Interviewer: The target is an SMI1/KNR4 family protein from Listeria, with this sequence: MSSYIWKQILHEVEKSLDDTQSCINPPASNSQIYLLEQTLNCSLPGTFKEYLLTFNGQRLVNTYPYTPFLGVHYFLSSKDIIEIWTTMNTLFNREEPLEWIEENKIKSVIWSDKWIPFTDFESQQRLILDLNPGKNGISGQIFLYHSGMDYQEIVADSFEEFSLNILKRLQEKDYATTDHIIRFNDDYI

The starting design is a 64-residue minibinder: MTLEERYLAAYKHIVYYNRDYHRRNPGDYEVPRRNLFFVDRIKRLLKAGDYDTVEELLEEAERR

The predicted pose of the binder on its target:
């Protein structure tokens, strides 16, 4: 399911942007998925693993000021997920409460080792696969993490829903493009 | 301390500083974003091996 969705997403992006294939890593291997799960000390949702086995994030390129894929967010490889997660997990006290914030769908903590970043925007924003939601949240929900801010924003209830929303917007042409940028209207990406 | 360790300390300091700043200034996103951009620039230079520039920027950050 996720593999089919992401193949379609990549196809739609290729139709809108030149040089897409040179900016994409080869698919993740099973050994890379194993290393990722061992490092994170968790079992990832099957849909997220299928996604990495189809699209293992973007290749770092220095030719443009933007990613050629989706807006300002850089999609992380399994290696980059490990790097960013390890950095955040090392720097911040896990589950340190933000006592002035009432918990709802997302835990009111500075960081959780069950928050799995899969995009990055200049260390400011990251999309998170949330495997430890707040009392009113859903395990596997997607939220937009704002570094150094007291608010975080729910994006989808699952990685599959997130992926389908991306595909639908690409198919409906609900975006603008200039040169190597796809920008969704009114979007968190 | 290594340059990487100094960078990580600077990033951690900025995250806590920005969180406190945002509580006091909830409508101001520019200062927090500028601070994060500064330390992200240090990260990119460190990965590029431009250690002299990293040293200068870290010294500036640590003087604050």
């Amino acid at each position: 399911m996720s593999s089919y969705i992401w193949k379609q997403i990549l196809h739609e992006v290729e139709k809108s942007l030149d040089d897409t294939q040179s900016c994409i890593n080869p698919p993740a291997s099973n050994s890379q998925i194993y290393l990722l799960e061992q490092t994170l000390n968790c079992s990832l949702p099957g849909t997220f693993k299928e996604y990495l086995l189809t699209f293992n994030g973007q290749r770092l390129v220095n030719t443009y000021p933007y990613t050629p894929f989706l807006g300002v967010h850089y999609f992380l490889s399994s290696k980059d997920i490990i790097e960013i997660w390890t950095t955040m997990n090392t720097l911040f006290n896990r589950e340190e409460p933000l006592e002035w914030i009432e918990e709802n769908k997302i835990k009111s903590v500075i960081w959780s080792d069950k928050w799995i970043p899969f995009t990055d925007f200049e260390s400011q924003q990251r999309l998170i696969l949330d495997l430890n939601p707040g009392k009113n949240g859903i395990s596997g929900q997607i939220f937009l993490y704002h570094s150094g801010m007291d608010y975080q924003e729910i994006v989808a209830d699952s990685f599959e829903e997130f992926s389908l929303n991306i595909l639908k917007r690409l198919q409906e042409k609900d975006y603008a493009t200039t040169d190597h940028i796809i920008r969704f209207n009114d979007d968190y990406i | 301390m290594t340059l990487e360790e100094r960078y990580l300390a600077a990033y951690k300091h900025i995250v806590y500083y920005n969180r406190d700043y945002h509580r006091r200034n909830p409508g101001d996103y520019e200062v927090p974003r500028r601070n994060l951009f500064f330390v992200d620039r240090i990260k990119r230079l460190l990965k590029a091996g431009d250690y002299d520039t990293v040293e200068e920027l870290l010294e500036e950050a640590e003087r604050r």

Where does it sit?

Designer: Two binder helices lie across a site that includes the target's helical L91, strand residues D120 and Q124, and loops carrying F92, E122, S123 and S147 through D150. None of these binders has been made or tested, so structures and outcomes alike are computed.

Interviewer: Call the best design so far the template. Binder L8 touches target L91, and binder V15 touches target F92. How would a mutant carrying L8W and V15T fare?

Designer: Likely on par, so the template stays. W8 meets target T87 and L91, while T15 trades target F92 for G148. The mutations could be individually harmless or could offset each other.

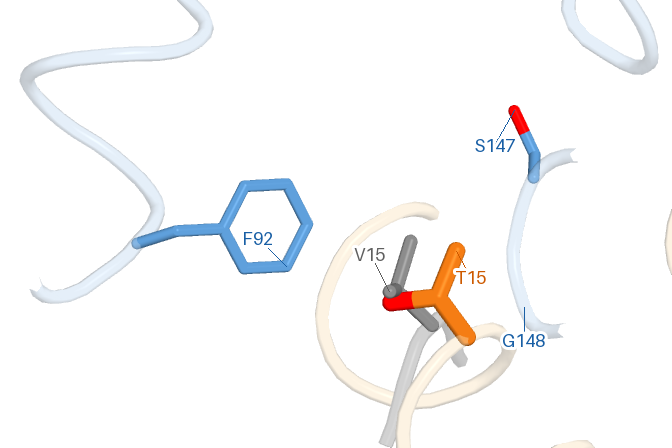
V15T beside target F92, S147 and G148, with the old side chain gray, the new one orange and target residues blue. Only one of the repeated predictions is pictured each time, with dashes for its possible hydrogen bonds; the text follows the consensus of the predictions, so the two can differ.

Interviewer: Binder Y11 rests against target L91 and F92 and hydrogen-bonds to S147. Might Y11D bind more poorly?

Designer: Yes, poorer binding is expected. Its pose is uncertain, but aspartate plausibly suffers from putting a charge beside hydrophobic residues.

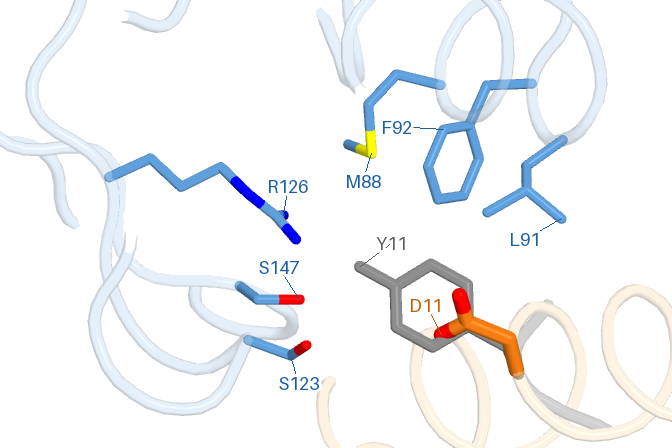
Y11D near target L91, F92 and S147.

Interviewer: What impact does Y11W have at that same spot?

Designer: Predicted binding strength decreases, so Y11 stays. Again there is no reliable pose. Aromatic character alone seems insufficient, and tyrosine's size or hydroxyl may matter.

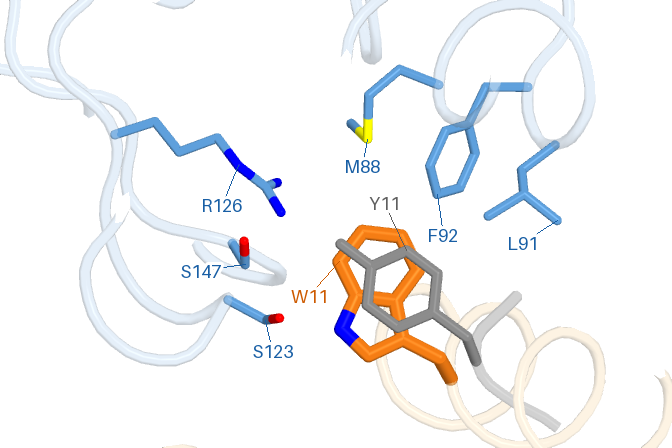
Y11W near target L91, F92 and S147.

Interviewer: Back to binder V15, against target F92. What is your verdict on V15L?

Designer: Favourable; predicted binding goes up, and this becomes the template. L15 keeps target F92 and reaches S147. The longer hydrophobic side chain probably fills the space better, although binder Y11 loses its contacts with both residues.

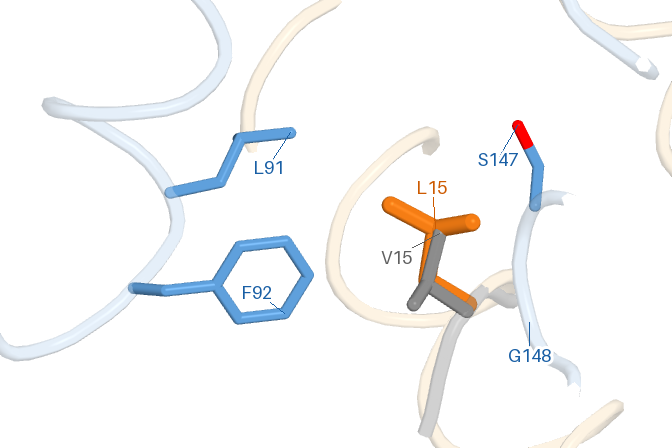
V15L beside target L91, F92 and S147.

Interviewer: Binder P32 touches target M149. Is P32H an improvement?

Designer: No; modelled binding is neither better nor worse. H32 keeps target M149, adds G148 and hydrogen-bonds to the S147 backbone. That bond may only repay the cost of taking a polar ring out of water.

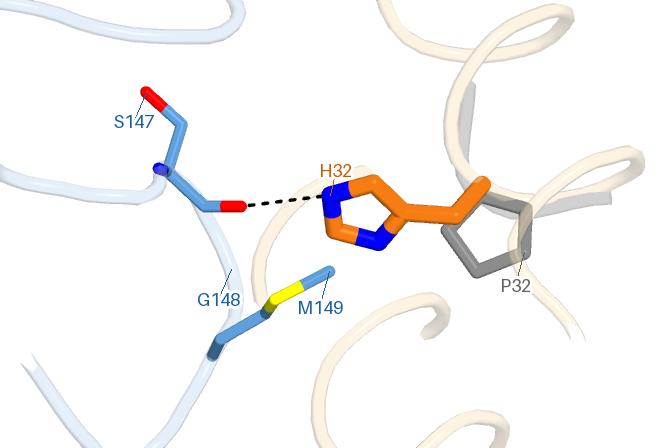
P32H beside target S147, G148 and M149.

Interviewer: Binder L15 lies against target F92 and S147. How would L15F fare?

Designer: Likely level with the template, so leucine stays. F15 keeps both contacts and extends to target I110 and G148. There seems to be room for a ring, but no reward for bulk beyond leucine.

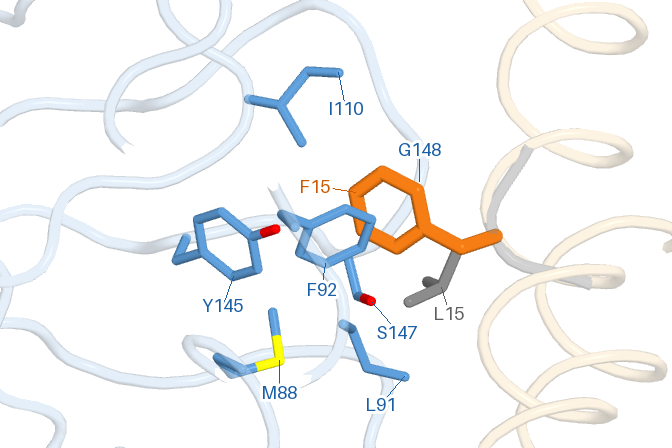
L15F among target F92, I110, S147 and G148.

Interviewer: Binder Y16 touches target F92 and I110 and hydrogen-bonds to E96, while binder L36 touches target Q124 and S147. Might Y16E with L36M bind more poorly?

Designer: No; it is expected to bind better, and both mutations enter the template. E16 has no lasting target contact, while M36 adds target S123 to leucine's contacts. Flexible methionine may follow this surface more closely, but neither mutation can be credited separately.

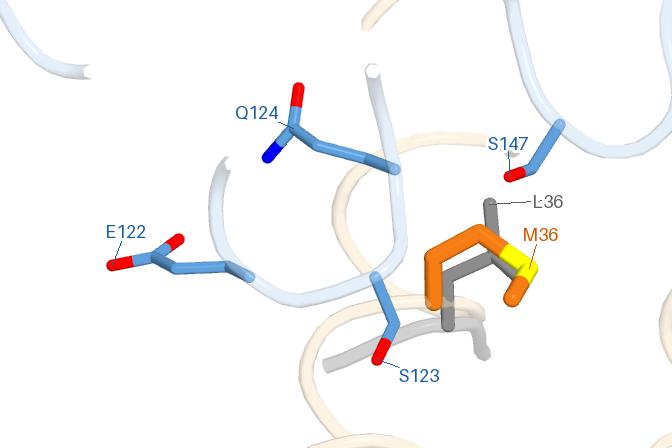
L36M beside target S123, Q124 and S147.

Interviewer: Binder H22 meets target M149, and binder F37 meets target Y64 and E122. What is the impact of H22I with F37A?

Designer: Predicted binding strength falls sharply. I22 still reaches target M149, but A37 makes no stable contact, and binder P32 slips off target M149. Losing the phenyl ring is a plausible cause, though either mutation could be responsible.

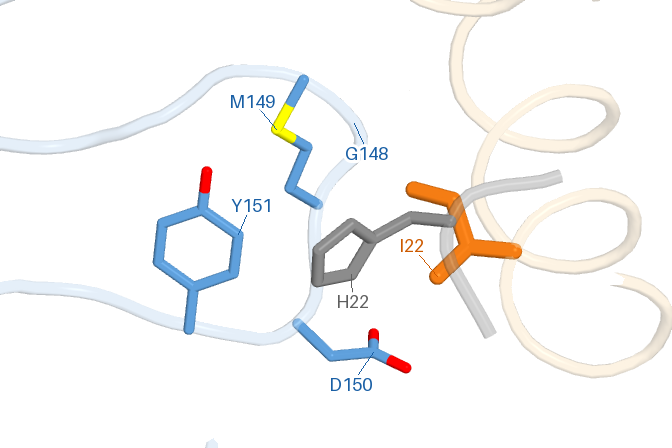
H22I near target M149, D150 and Y151.

Interviewer: Binder K47 touches target N62 and forms a salt bridge with E83. Your verdict on K47H?

Designer: Neutral; computed binding is flat, and lysine stays. H47 keeps target N62 but loses the salt bridge, suggesting that this charge pair contributes little.

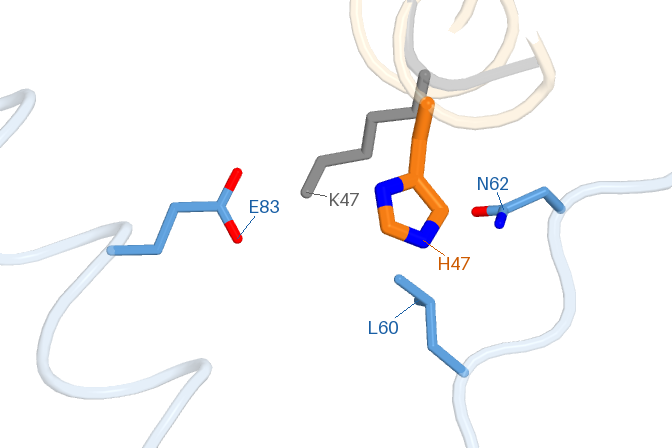
K47H near target N62 and E83.

Interviewer: Binder L8 leans on target L91. Does L8T improve binding?

Designer: No, a large regression is predicted. T8 only grazes target T90 and L91, and binder K12 loses its hydrogen bond to the target L91 backbone. Threonine is probably too short and polar to cover this patch.

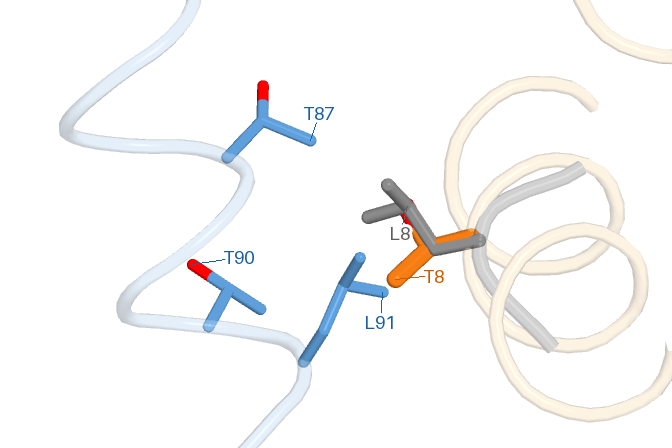
L8T beside target T87, T90 and L91.

Interviewer: Binder M36 spans target S123, Q124 and S147, while binder K47 meets target N62 and E83. How would M36N with K47T fare?

Designer: Likely far worse than the template, with no dependable pose. Since position 47 tolerates histidine, I suspect the short, polar asparagine at 36, but threonine's effect cannot be separated out.

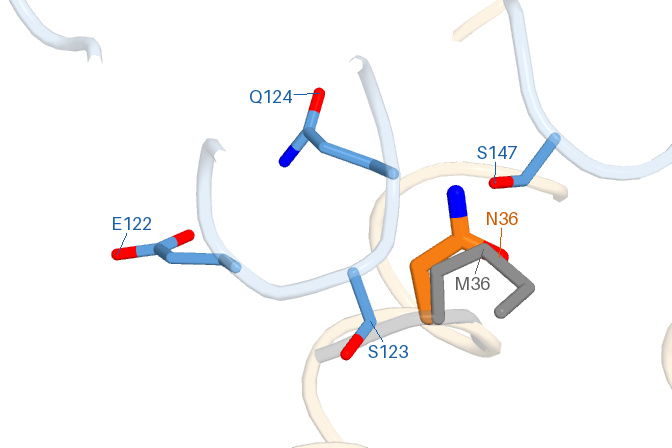
M36N laid onto the template's pose, near target S123, Q124 and S147.

Interviewer: Binder P32 still sits against target M149. Might P32L bind more poorly?

Designer: No; better binding is predicted, and this becomes the template. L32 touches the same methionine, so the contacts alone do not explain the gain. Leucine may offer it a better hydrophobic fit than proline or histidine does.

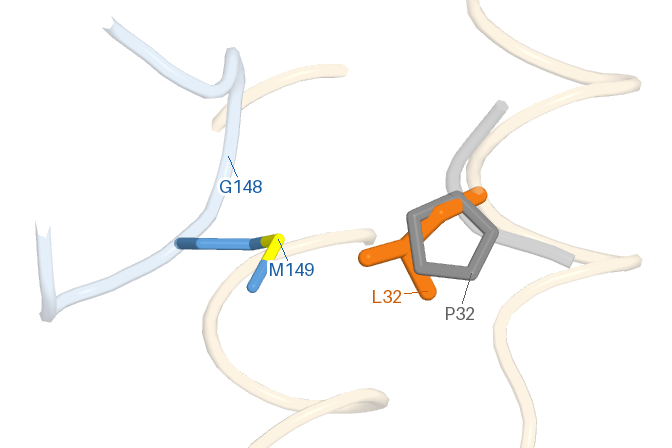
P32L beside target G148 and M149.

Interviewer: Binder D40 touches target E122 and hydrogen-bonds to S123, close to the like charge of D120. What does D40Y do?

Designer: Predicted binding strength drops steeply. The mutant cannot be placed with confidence, but a bulky ring may not fit where aspartate tucks against the loop.

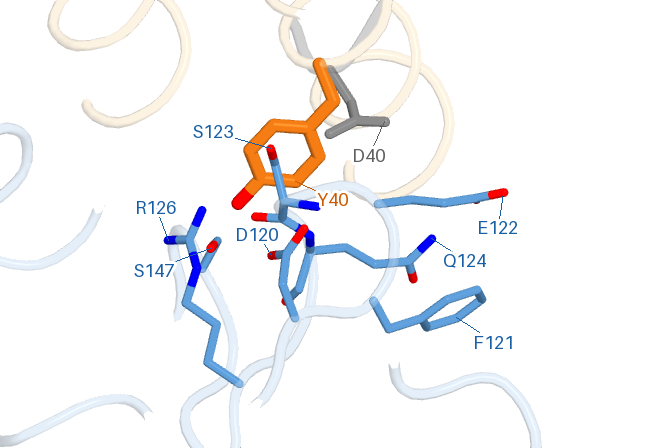
D40Y laid onto the template's pose, near target D120, E122 and S123.

Interviewer: Binder K43 forms a salt bridge with target D120, near the positive R126. Your verdict on K43F?

Designer: Strongly unfavourable; predicted binding goes far down. No trustworthy pose emerges. Phenylalanine cannot form the salt bridge and probably suits these charged surroundings poorly.

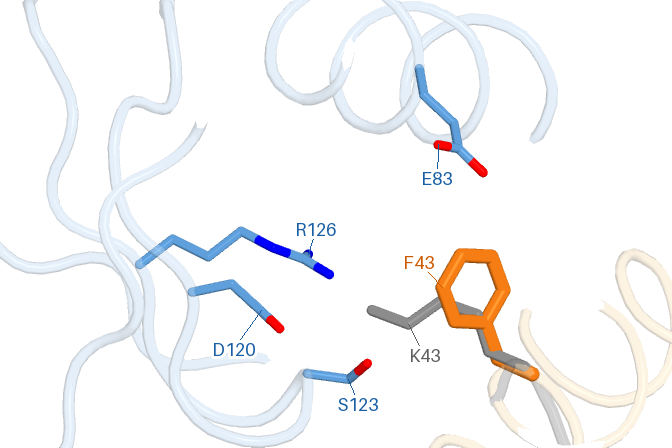
K43F laid onto the template's pose, near target D120 and R126.

Interviewer: Return to binder D40, against target E122 and S123. Is D40E an improvement?

Designer: No, it is a predicted regression. E40 keeps the hydrogen bond to target S123 but no longer nestles against it. Binder F37 also loses target E122, and binder K43 loses its bridge to target D120. Even one extra methylene seems to unsettle the neighbours.

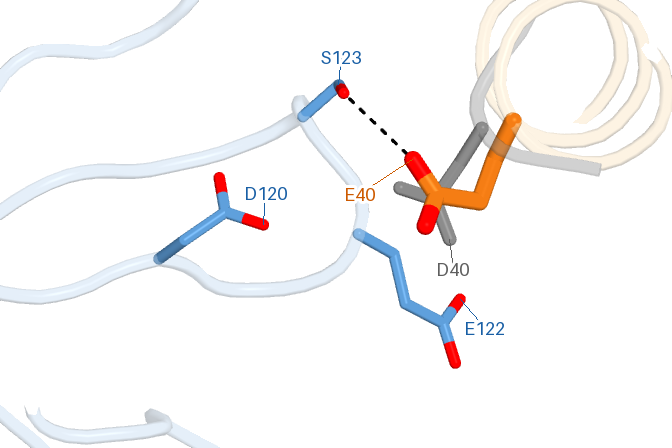
D40E beside target D120, E122 and S123.

Interviewer: Binder R19 touches target I110, forms a salt bridge with D150 and hydrogen-bonds to the G148 and M149 backbones. How would R19G fare?

Designer: Likely far worse. G19 retains only the backbone-to-backbone bond with target G148. Losing the side chain's interactions probably explains the drop, and glycine may also loosen the helix.

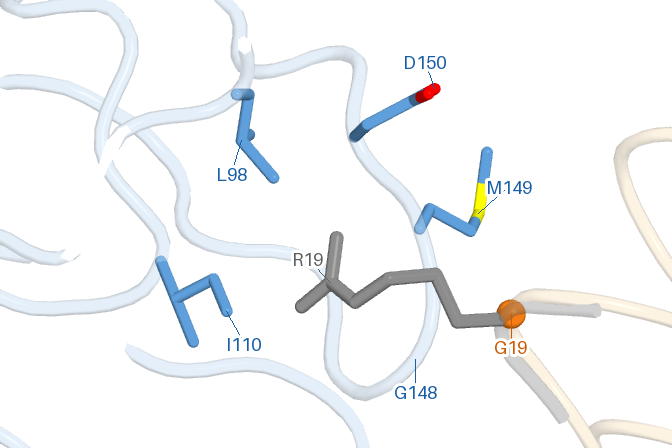
R19G near target I110, G148, M149 and D150.

Interviewer: Binder K12 lies against target L91 and hydrogen-bonds to its backbone. Might K12Y bind more poorly?

Designer: Yes, much poorer binding is expected. The pose is unresolved, but a rigid ring may be unable to reach that backbone as flexible lysine does.

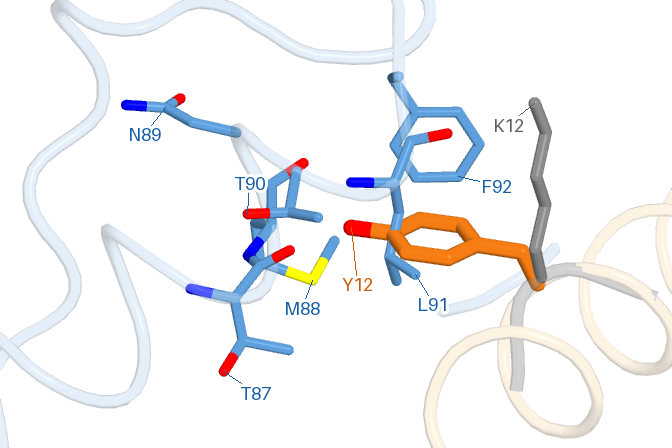
K12Y laid onto the template's pose, near target T90, L91 and F92.

Interviewer: Which design comes out best overall?

Designer: The one carrying V15L, Y16E, P32L and L36M. It is predicted to bind far better than the start, with a confidently modelled interface. Its sequence is: MTLEERYLAAYKHILEYNRDYHRRNPGDYEVLRRNMFFVDRIKRLLKAGDYDTVEELLEEAERR

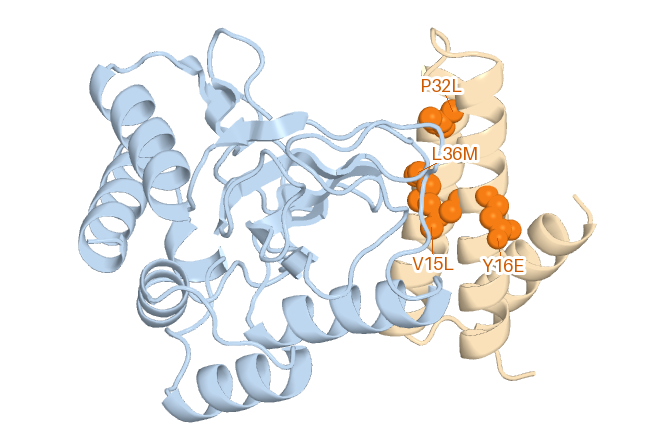
The final complex, with the target pale blue, the binder pale orange and the side chains of V15L, Y16E, P32L and L36M as orange spheres.

Interviewer: What does this target want from a binder?

Designer: The predictions favour hydrophobic cover for target L91 and F92, supplied by binder L8, Y11 and leucine or phenylalanine at 15. On the second helix they favour L32 against target M149. Binder M36 across target S123, Q124 and S147 is favoured too, though only shown together with E16.

They also favour keeping specific polar residues: binder K12 for the target L91 backbone, R19 for target D150 and its loop, a short D40 for target S123, and K43 for target D120. Binder position 47 looks more forgiving, at least of histidine.

They disfavour short polar residues at binder positions 8 and 11, tryptophan at 11, glycine at 19, aromatic rings at 12, 40 and 43, and even a longer acid at 40. The pairs H22I with F37A and M36N with K47T are also best avoided. Extra contacts alone do not ensure a predicted gain; the side chain's size and chemistry seem to matter more.